# Reshaping a nanobody against a HicB-like antitoxin

The target is a bacterial protein containing a HicB-like antitoxin domain. The site of interest lies mainly along a helix, with neighbouring loops and a little strand.

Target sequence: MREVIIYHGEDSYWIAECPSLPGCISQGKTKEEAIQNAKEAISCYIHALEEDHLSVPSERFDAMVVAV

Starting nanobody: EVQLLESGGGLVQPGGSLRLSCAASGRTSSIKNMAWFRQAPGKERELVSEITYGGRTNYADSVKGRFTISRDNSKNTLYLQMNSLKPEDTAVYYCNAIVFRGYQQLDYWGQGTLVTVSS

This is the structural model for those sequences.
């Protein structure tokens, strides 16, 4: 299970980021589309790391949202 | 490490059809997205259509209902079926792939194929 952070992007798009996989960012016209695209991107990202014989980052991600 | 080669462009009359192909070679298993862009003379390159790894598609409003994007993952080939062509569709069409590699995302581009819609 990997955590995905969902938020509004520019031009009415939704952004889905997987913080445990650097650079694994997806988007969609709806939240549901962004989430589905993120699932596919995560799978693709992991397969690419395995082909490169690179370590797959831990699923654990200690993320917090704080006001600054 | 990914090479993209477009084909299928040419001269066609208004109302006609063309099918573009983009053959991907090299390290293709990590392609996240593929897309068609186009650039008319003196204008900015614009997105025409895109397709995700799982087959989800998106189209520019100007081509919806006339163009269909598809990909054949077994052949590593992207297609664009263009129907009901108009003079304003005249442009160089570029294949684009977004690839995951080494903890980052990279863009790859083909050389382009010219589509001319003219009487």
């Amino acid at each position: 299970m990997r955590e995905v952070i969902i938020y509004h992007g520019e031009d009415s798009y939704w952004i889905a980021e997987c913080p445990s996989l650097p650079g694994c960012i997806s988007q969609g016209k709806t939240k549901e589309e962004a989430i589905q695209n993120a699932k596919e991107a995560i799978s693709c990202y992991i397969h690419a790391l395995e082909e490169d014989h690179l370590s797959v980052p831990s699923e654990r991600f200690d993320a917090m949202v704080v006001a600054v | 490490e990914v090479q993209l080669l477009e084909s299928g462009g040419g001269l066609v009359q208004p109302g006609g059809s063309l099918r573009l192909s983009c053959a991907a070679s090299g390290r293709t298993s990590s392609i996240k997205n593929m897309a068609w862009f186009r650039q008319a003379p003196g204008k900015e390159r614009e997105l025409v259509s895109e397709i995700t790894y799982g087959g989800r598609t998106n189209y520019a409003d100007s081509v919806k209902g006339r163009f269909t994007i598809s990909r054949d993952n077994s052949k590593n080939t992207l297609y664009l079926q263009m129907n009901s062509l108009k003079p304003e569709d005249t442009a160089v069409y570029y294949c684009n792939a977004i690839v995951f590699r080494g903890y980052q995302q990279l863009d790859y581009w083909g050389q382009g194929t010219l589509v001319t819609v003219s009487s």

Every structure and binding effect described here is computed rather than measured. Numbering is sequential along each chain, with no antibody scheme, and substitutions are always in the binder.

The target's helix offers acidic Glu40, Glu51 and Asp52, with largely nonpolar Ala41, Cys44, Tyr45, Ala48 and Leu49 between them. Each round challenges the incumbent, our best design so far, with substitutions in its binding loops, CDR1 to CDR3.

## p.Ile31Thr and p.Lys32Leu

In CDR1, Ile31 grazes target Cys44, and Lys32 hydrogen-bonds to the backbone of target Ile25. Do p.Ile31Thr and p.Lys32Leu strengthen binding?

Yes, predicted binding strengthens, and both carry forward. Thr31 still only grazes, but Leu32 rests against target Ala41 and Cys44, and binder Tyr53 now meets target Ser43 and Cys44. Leucine plausibly suits this nonpolar patch, although the substitutions share the credit.

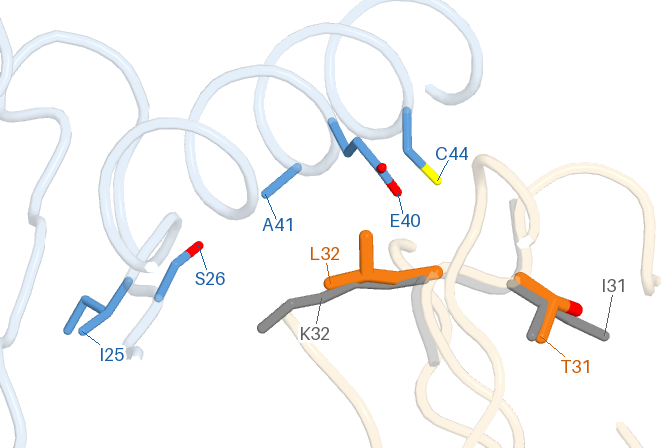
p.Lys32Leu and p.Ile31Thr near target Ile25, Ala41 and Cys44, with old side chains gray, new ones orange and target residues blue. Throughout, dashed lines are the polar contacts of just the one model drawn; the text counts only contacts that most of the models share.

## p.Gly54Ser and p.Phe100Ser

The backbone of CDR2's Gly54 hydrogen-bonds to target Glu40, while CDR3's Phe100 covers target Ala41, Cys44 and Tyr45. Suppose we swap in serine at both. Is that an upgrade?

No, a large predicted downgrade. Ser54 adds a hydrogen bond to target Glu40, but Ser100 reaches only target Cys44. Losing the ring's nonpolar cover probably outweighs the polar gain.

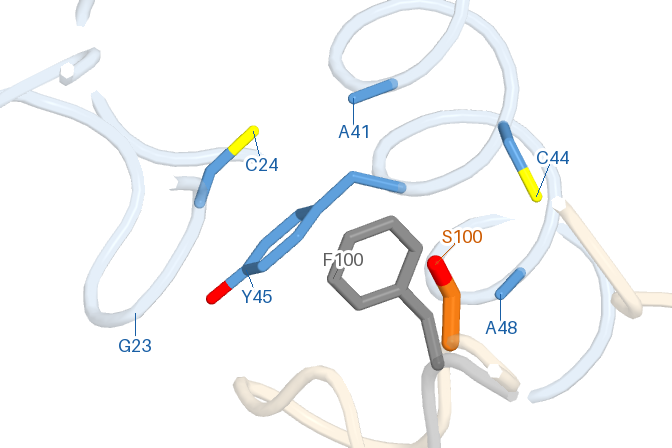
p.Phe100Ser beside target Ala41, Cys44 and Tyr45.

## p.Gly54Asn and p.Asp107Ser

Gly54 holds target Glu40 through its backbone; CDR3's Asp107 has no lasting contact. Should p.Gly54Asn with p.Asp107Ser enhance or reduce affinity?

Neither is expected, so the incumbent stays. Asn54 keeps the backbone bond and leans on target Glu40, apparently adding little here.

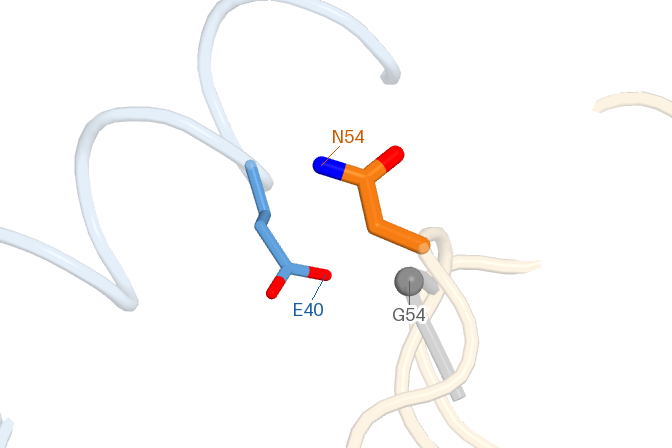
p.Gly54Asn beside target Glu40.

## p.Arg27Ser and p.Tyr103Arg

CDR1's Arg27 forms a salt bridge with target Asp52 and bonds to target Ala48's backbone. CDR3's Tyr103 lies against target Leu49, Leu54 and Pro57 and hydrogen-bonds to target Ser55. Can we say that p.Arg27Ser with p.Tyr103Arg outperforms the incumbent?

No, it is predicted to underperform badly. Neither new residue holds a contact, and the binder shifts. Either loss could remove an anchor.

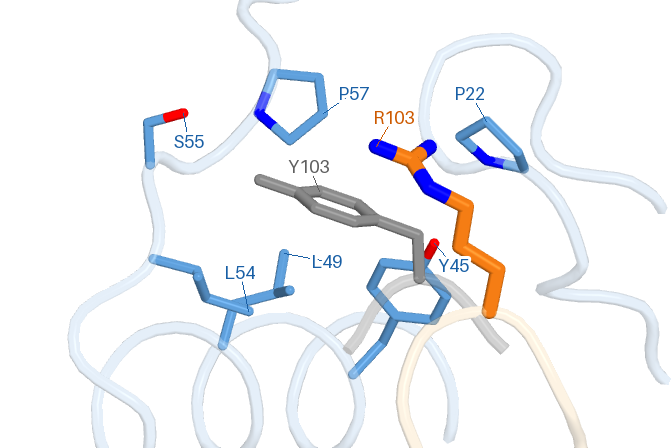
p.Tyr103Arg with target Leu49, Leu54, Ser55 and Pro57.

## p.Thr31Asn and p.Arg101Gly

Thr31 brushes target Cys44, and CDR3's Arg101 just reaches target Asp52. Do p.Thr31Asn and p.Arg101Gly make a stronger binder?

No, a far weaker one in prediction, with no reliable placement. Such light contacts do not explain this, though glycine may make CDR3 too flexible.

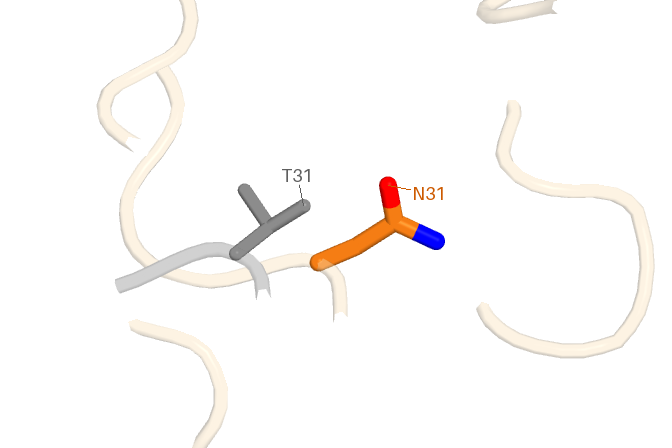
p.Thr31Asn overlaid on the earlier pose, with no target residue near enough to draw.

## p.Ser29Thr and p.Gly54Tyr

CDR1's Ser29 hydrogen-bonds to target Glu51, and Gly54 to target Glu40. Would p.Ser29Thr and p.Gly54Tyr tighten or loosen the grip?

The modelled grip loosens greatly, and no convincing arrangement emerges. A rigid ring or threonine's branching might disturb its loop, but we cannot tell which.

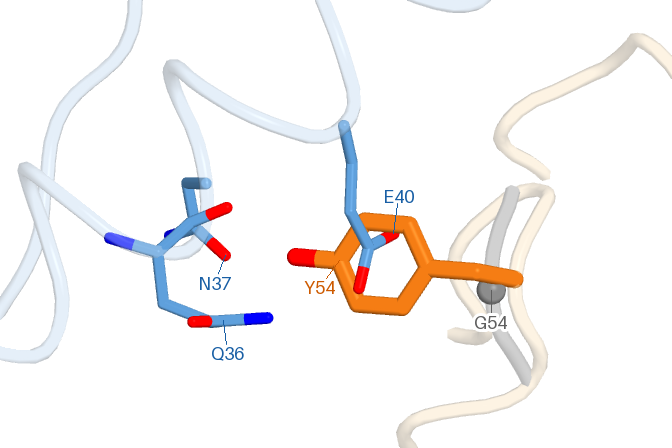
p.Gly54Tyr overlaid on the earlier pose, near target Gln36, Asn37 and Glu40.

## p.Thr52Ser and p.Gly54Leu

In CDR2, Thr52 and Gly54 both hydrogen-bond to target Glu40. Do p.Thr52Ser and p.Gly54Leu strengthen binding?

No, predicted binding stays about level, and neither is kept. Both bonds survive, which may explain the tie. Leu54 also touches target Glu40, while binder Arg56 leaves target Gln36.

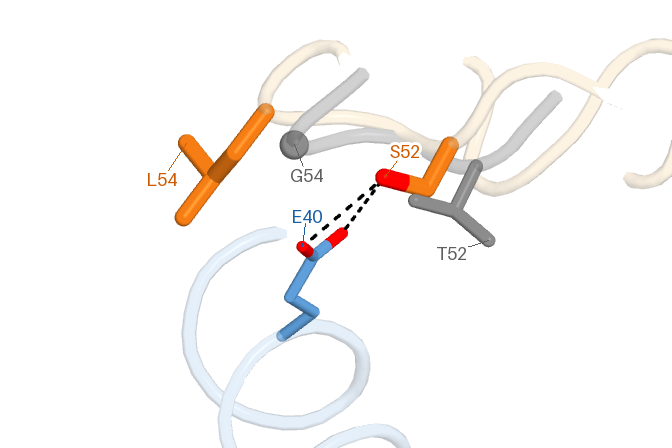
p.Gly54Leu and p.Thr52Ser around target Glu40.

## p.Gly102His and p.Tyr103Leu

Gly102 skims target Tyr45, Leu49, Asp52 and Leu54, while Tyr103 grips target Leu49 and the following loop. Would p.Gly102His with p.Tyr103Leu be an upgrade?

No, a steep computed downgrade. His102 finds no stable partner, and Leu103 trades tyrosine's contacts for target Pro22. Leucine probably lacks the reach and hydroxyl this spot favors, though histidine may contribute.

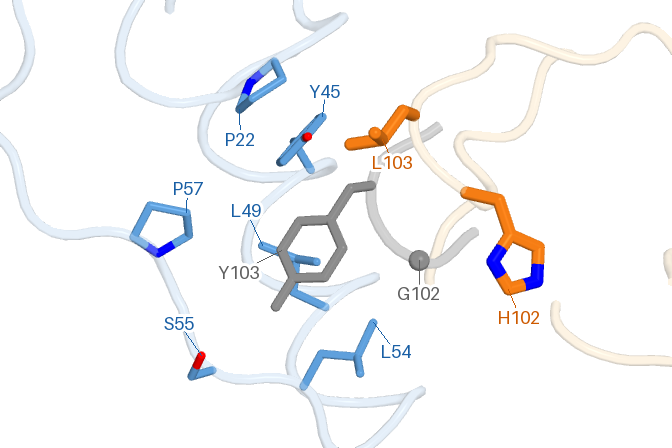
p.Tyr103Leu and p.Gly102His with target Pro22, Leu49 and Ser55.

## p.Ser30Pro and p.Gly102Asp

CDR1's Ser30 sits against target Ala48, and Gly102 makes only glancing contacts. Should p.Ser30Pro with p.Gly102Asp enhance or reduce affinity?

They are expected to enhance it, and both carry forward. Pro30 spans target Cys44, His47 and Ala48, while Asp102 merely brushes target Leu54. Binder Tyr53 gains a hydrogen bond to target His47. Proline may stiffen CDR1 while covering more helix, although its effect is not isolated.

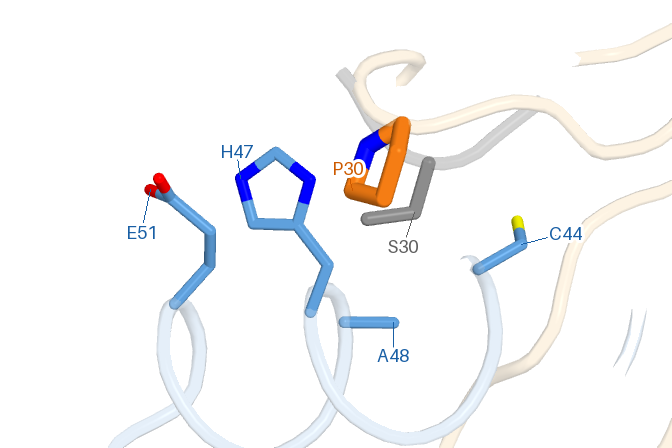
p.Ser30Pro with target Cys44, His47, Ala48 and Glu51.

## p.Thr28Ile and p.Leu106Val

Neither CDR1's Thr28 nor CDR3's Leu106 consistently touches the target. Is it fair to say that p.Thr28Ile with p.Leu106Val outperforms the incumbent?

Yes, it does in prediction, and becomes the incumbent. The new residues make no steady contact either, so the contacts leave this gain unexplained.

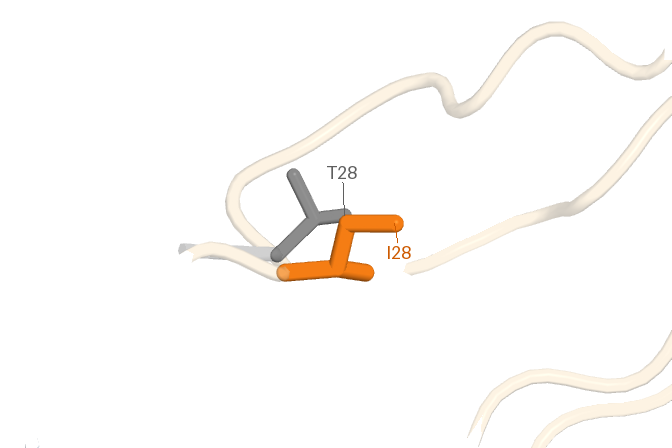
p.Thr28Ile, with no target residue close enough to show.

## p.Thr52Leu and p.Tyr103Leu

Thr52 hydrogen-bonds to target Glu40; Tyr103 now engages target Tyr45 alongside its earlier partners. Do p.Thr52Leu and p.Tyr103Leu give a stronger binder?

No, predicted binding is much weaker, with no dependable pose. Both substitutions remove hydrogen-bonding hydroxyls, a plausible cause.

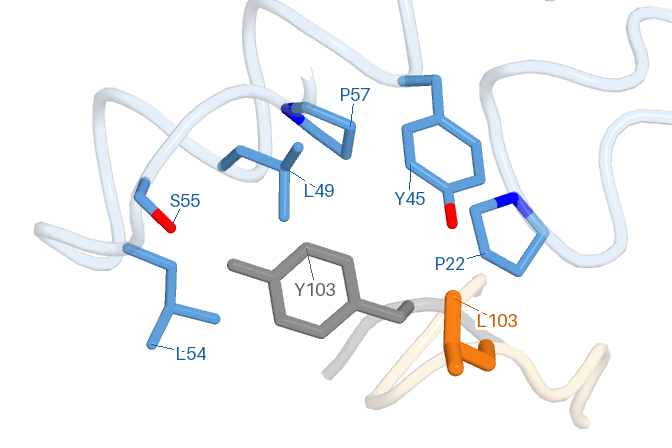
p.Tyr103Leu overlaid on the earlier pose, near target Tyr45, Leu49 and Ser55.

## p.Leu32Lys and p.Tyr53Phe

Leu32 covers target Ala41 and Cys44. CDR2's Tyr53 rests on target Ser43 and Cys44 and bonds to target Glu40 and His47. Would p.Leu32Lys and p.Tyr53Phe tighten or loosen the grip?

They loosen the computed grip sharply. The binder moves, Lys32 has no regular partner, and Phe53 meets target Tyr45 instead. Charge at a nonpolar patch, the missing hydroxyl, or both may be responsible.

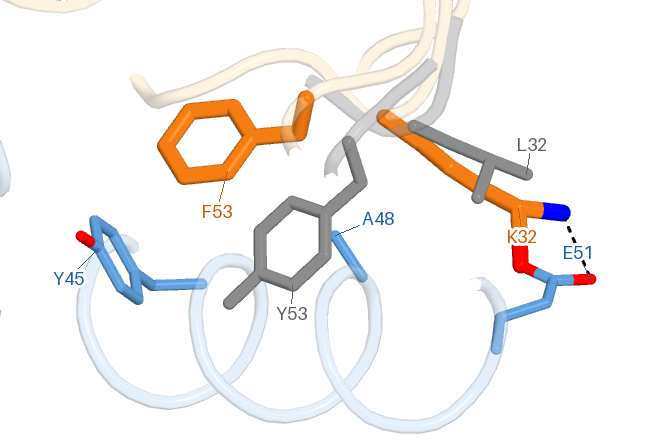
p.Tyr53Phe and p.Leu32Lys near target Tyr45, Ala48 and Glu51, with the old binder overlaid on the new pose.

## p.Arg56Tyr and p.Tyr103Val

CDR2's Arg56 touches target Gln36, bonds to target Asn37 and pairs with target Glu40's charge. Tyr103 holds the helix's other end and the loop beyond. Do p.Arg56Tyr and p.Tyr103Val strengthen binding?

No, modelled binding weakens greatly, and placement becomes uncertain. Tyrosine cannot form the salt bridge and valine is short, so both ends probably suffer.

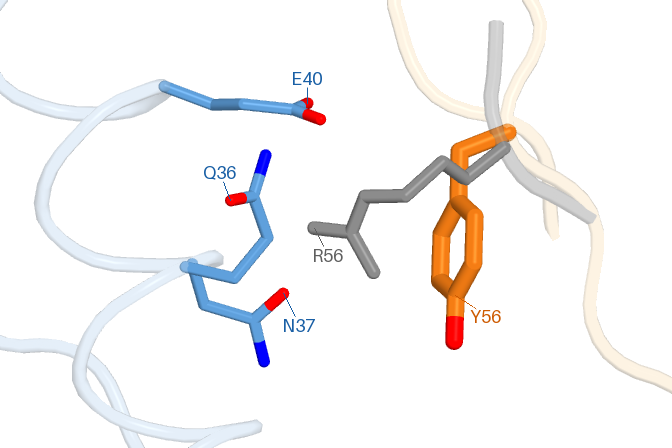
p.Arg56Tyr overlaid on the earlier pose, beside target Gln36, Asn37 and Glu40.

## p.Asn33Lys and p.Gly54Asn

CDR1's Asn33 has no persistent contact, and Gly54 offers target Glu40 only its backbone. Suppose we introduce p.Asn33Lys and p.Gly54Asn. Is that an upgrade?

Yes, a predicted upgrade, and both are kept. Asn54 adds packing and a hydrogen bond to target Glu40, while Lys33 holds no contact. Binder Pro30 and Tyr53 gain packing against target Glu51 and His47, respectively. Since Asn54 appeared in an earlier tie, the gain may depend on Lys33 or the intervening substitutions.

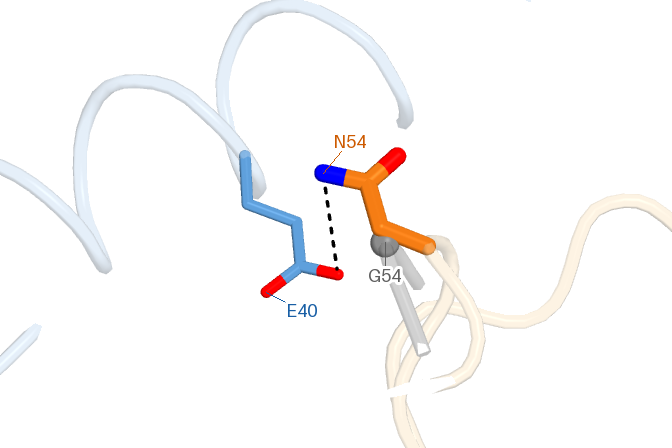
p.Gly54Asn next to target Glu40.

## p.Asn54Asp and p.Phe100Leu

Asn54 bonds to target Glu40, and Phe100 now covers target Cys24, Ala41, Cys44 and Tyr45. Should p.Asn54Asp with p.Phe100Leu enhance or reduce affinity?

A large reduction is expected. Asp54 puts negative charge beside target Glu40, and Leu100 retains only target Cys44 and Tyr45. Repulsion and thinner packing could both contribute.

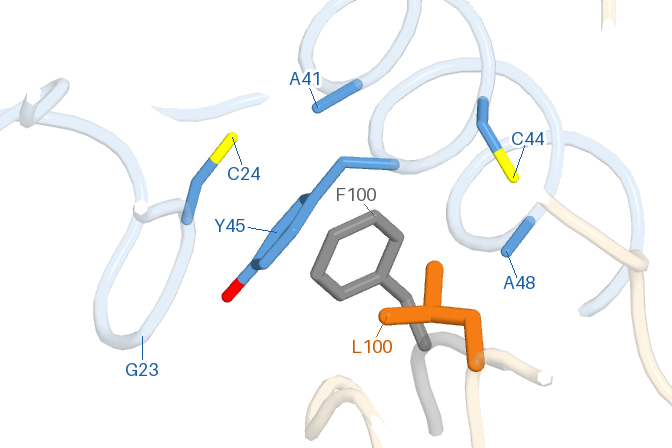
p.Phe100Leu with target Cys24, Ala41, Cys44 and Tyr45.

## p.Tyr53Glu and p.Tyr103Ile

Tyr53 lies along the target helix from Glu40 to His47, and Tyr103 bonds to target Tyr45 and Ser55. Can we say that p.Tyr53Glu with p.Tyr103Ile outperforms the incumbent?

No, it falls far short in prediction, without a trustworthy pose. Removing both rings and bringing an acid near target Glu40 are likely reasons.

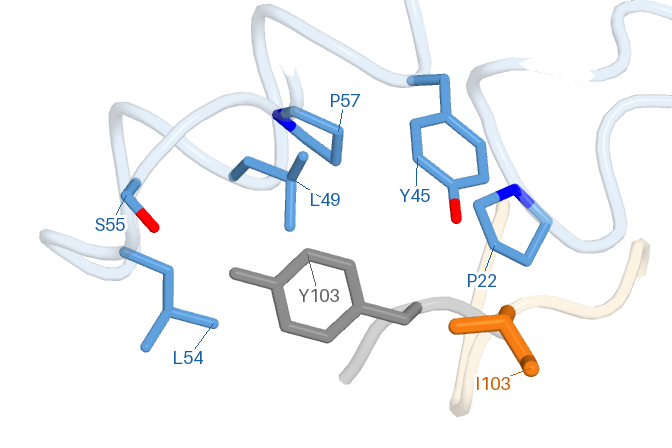
p.Tyr103Ile with target Tyr45, Leu49, Ser55 and Pro57.

## p.Tyr53Asn and p.Asn54Tyr

Tyr53 contacts target Glu40, Ser43, Cys44 and His47; Asn54 shares that glutamate. Does exchanging them, p.Tyr53Asn with p.Asn54Tyr, make a stronger binder?

No, computed binding is far weaker. Asn53 scarcely reaches target Glu40, and Tyr54 meets target Glu40 and Ser43. The relocated ring apparently cannot replace the contacts farther along the helix.

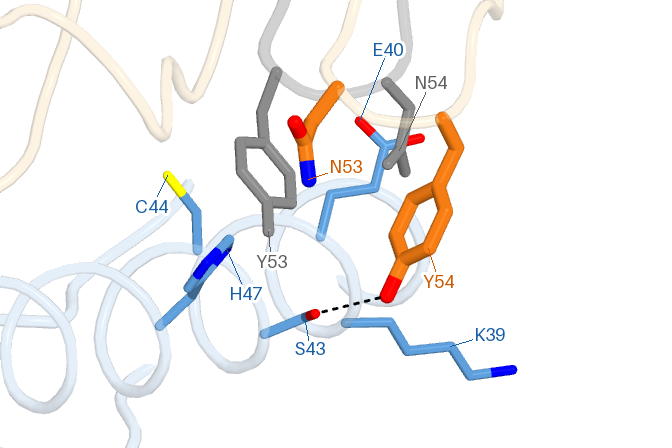
p.Tyr53Asn and p.Asn54Tyr with target Glu40, Ser43, Cys44 and His47.

## p.Phe100Leu and p.Tyr103Phe

Phe100 covers the patch around target Ala41, and Tyr103 hydrogen-bonds to target Ser55. Would p.Phe100Leu and p.Tyr103Phe tighten or loosen the grip?

The predicted grip loosens greatly. Leu100 again covers less, while Phe103 touches target Pro22, Tyr45 and Leu49 but loses target Leu54, Ser55 and Pro57. The hydroxyl may position the ring, although p.Phe100Leu could also explain the decline.

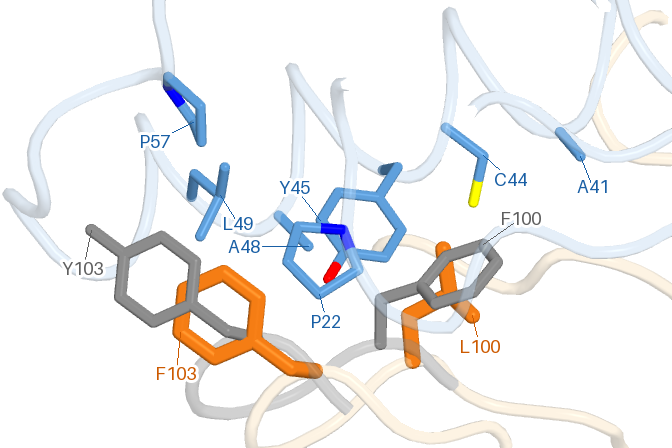
p.Tyr103Phe and p.Phe100Leu with target Pro22, Cys44, Tyr45 and Leu49.

## p.Phe100Tyr and p.Arg101Lys

Phe100 occupies that same patch, and Arg101 forms a salt bridge with target Asp52. Do p.Phe100Tyr and p.Arg101Lys strengthen binding?

No, predicted binding is about unchanged, and the incumbent stays. Tyr100 keeps target Ala41, Cys44 and Tyr45, while Lys101 loses the bridge. This suggests that the ring matters more than that charge pair.

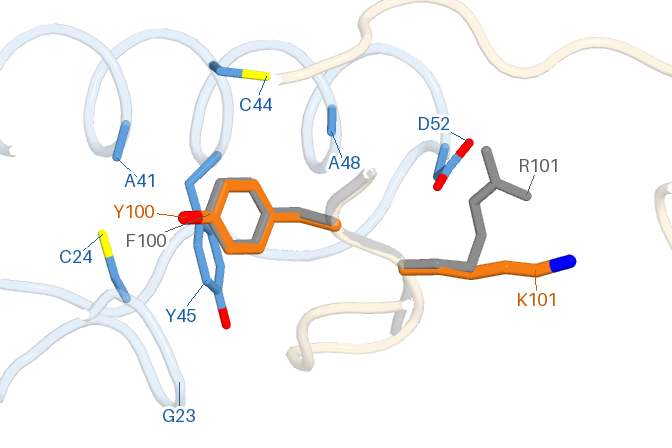
p.Phe100Tyr and p.Arg101Lys with target Ala41, Cys44, Tyr45 and Asp52.

## What this target wants

The best design carries p.Thr28Ile, p.Ser30Pro, p.Ile31Thr, p.Lys32Leu, p.Asn33Lys, p.Gly54Asn, p.Gly102Asp and p.Leu106Val. It is predicted to bind far better than the start, with a confidently modelled interface.

Final nanobody: EVQLLESGGGLVQPGGSLRLSCAASGRISPTLKMAWFRQAPGKERELVSEITYNGRTNYADSVKGRFTISRDNSKNTLYLQMNSLKPEDTAVYYCNAIVFRDYQQVDYWGQGTLVTVSS

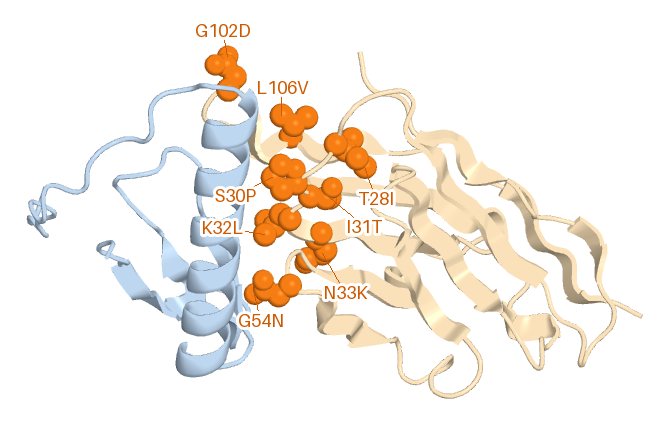
The final complex, with target pale blue, binder pale orange and side chains changed from the start as orange spheres.

The predictions favor nonpolar cover around target Cys44, supplied by binder Pro30, Leu32 and an aromatic ring at 100. They favor tyrosines at binder positions 53 and 103, which combine packing with hydrogen bonds to target His47 and Ser55, respectively. The target's acids appear best met by hydrogen-bond donors and positive charge: binder Thr52, Asn54 and Arg56 for target Glu40, and binder Arg27 for target Asp52.

Because substitutions come in pairs, these individual preferences remain inferences. In the binder, the predictions argue against an acid at 53 or 54, tyrosine at 54, glycine at 101, losing the ring at 100, and, most consistently, replacing Tyr103.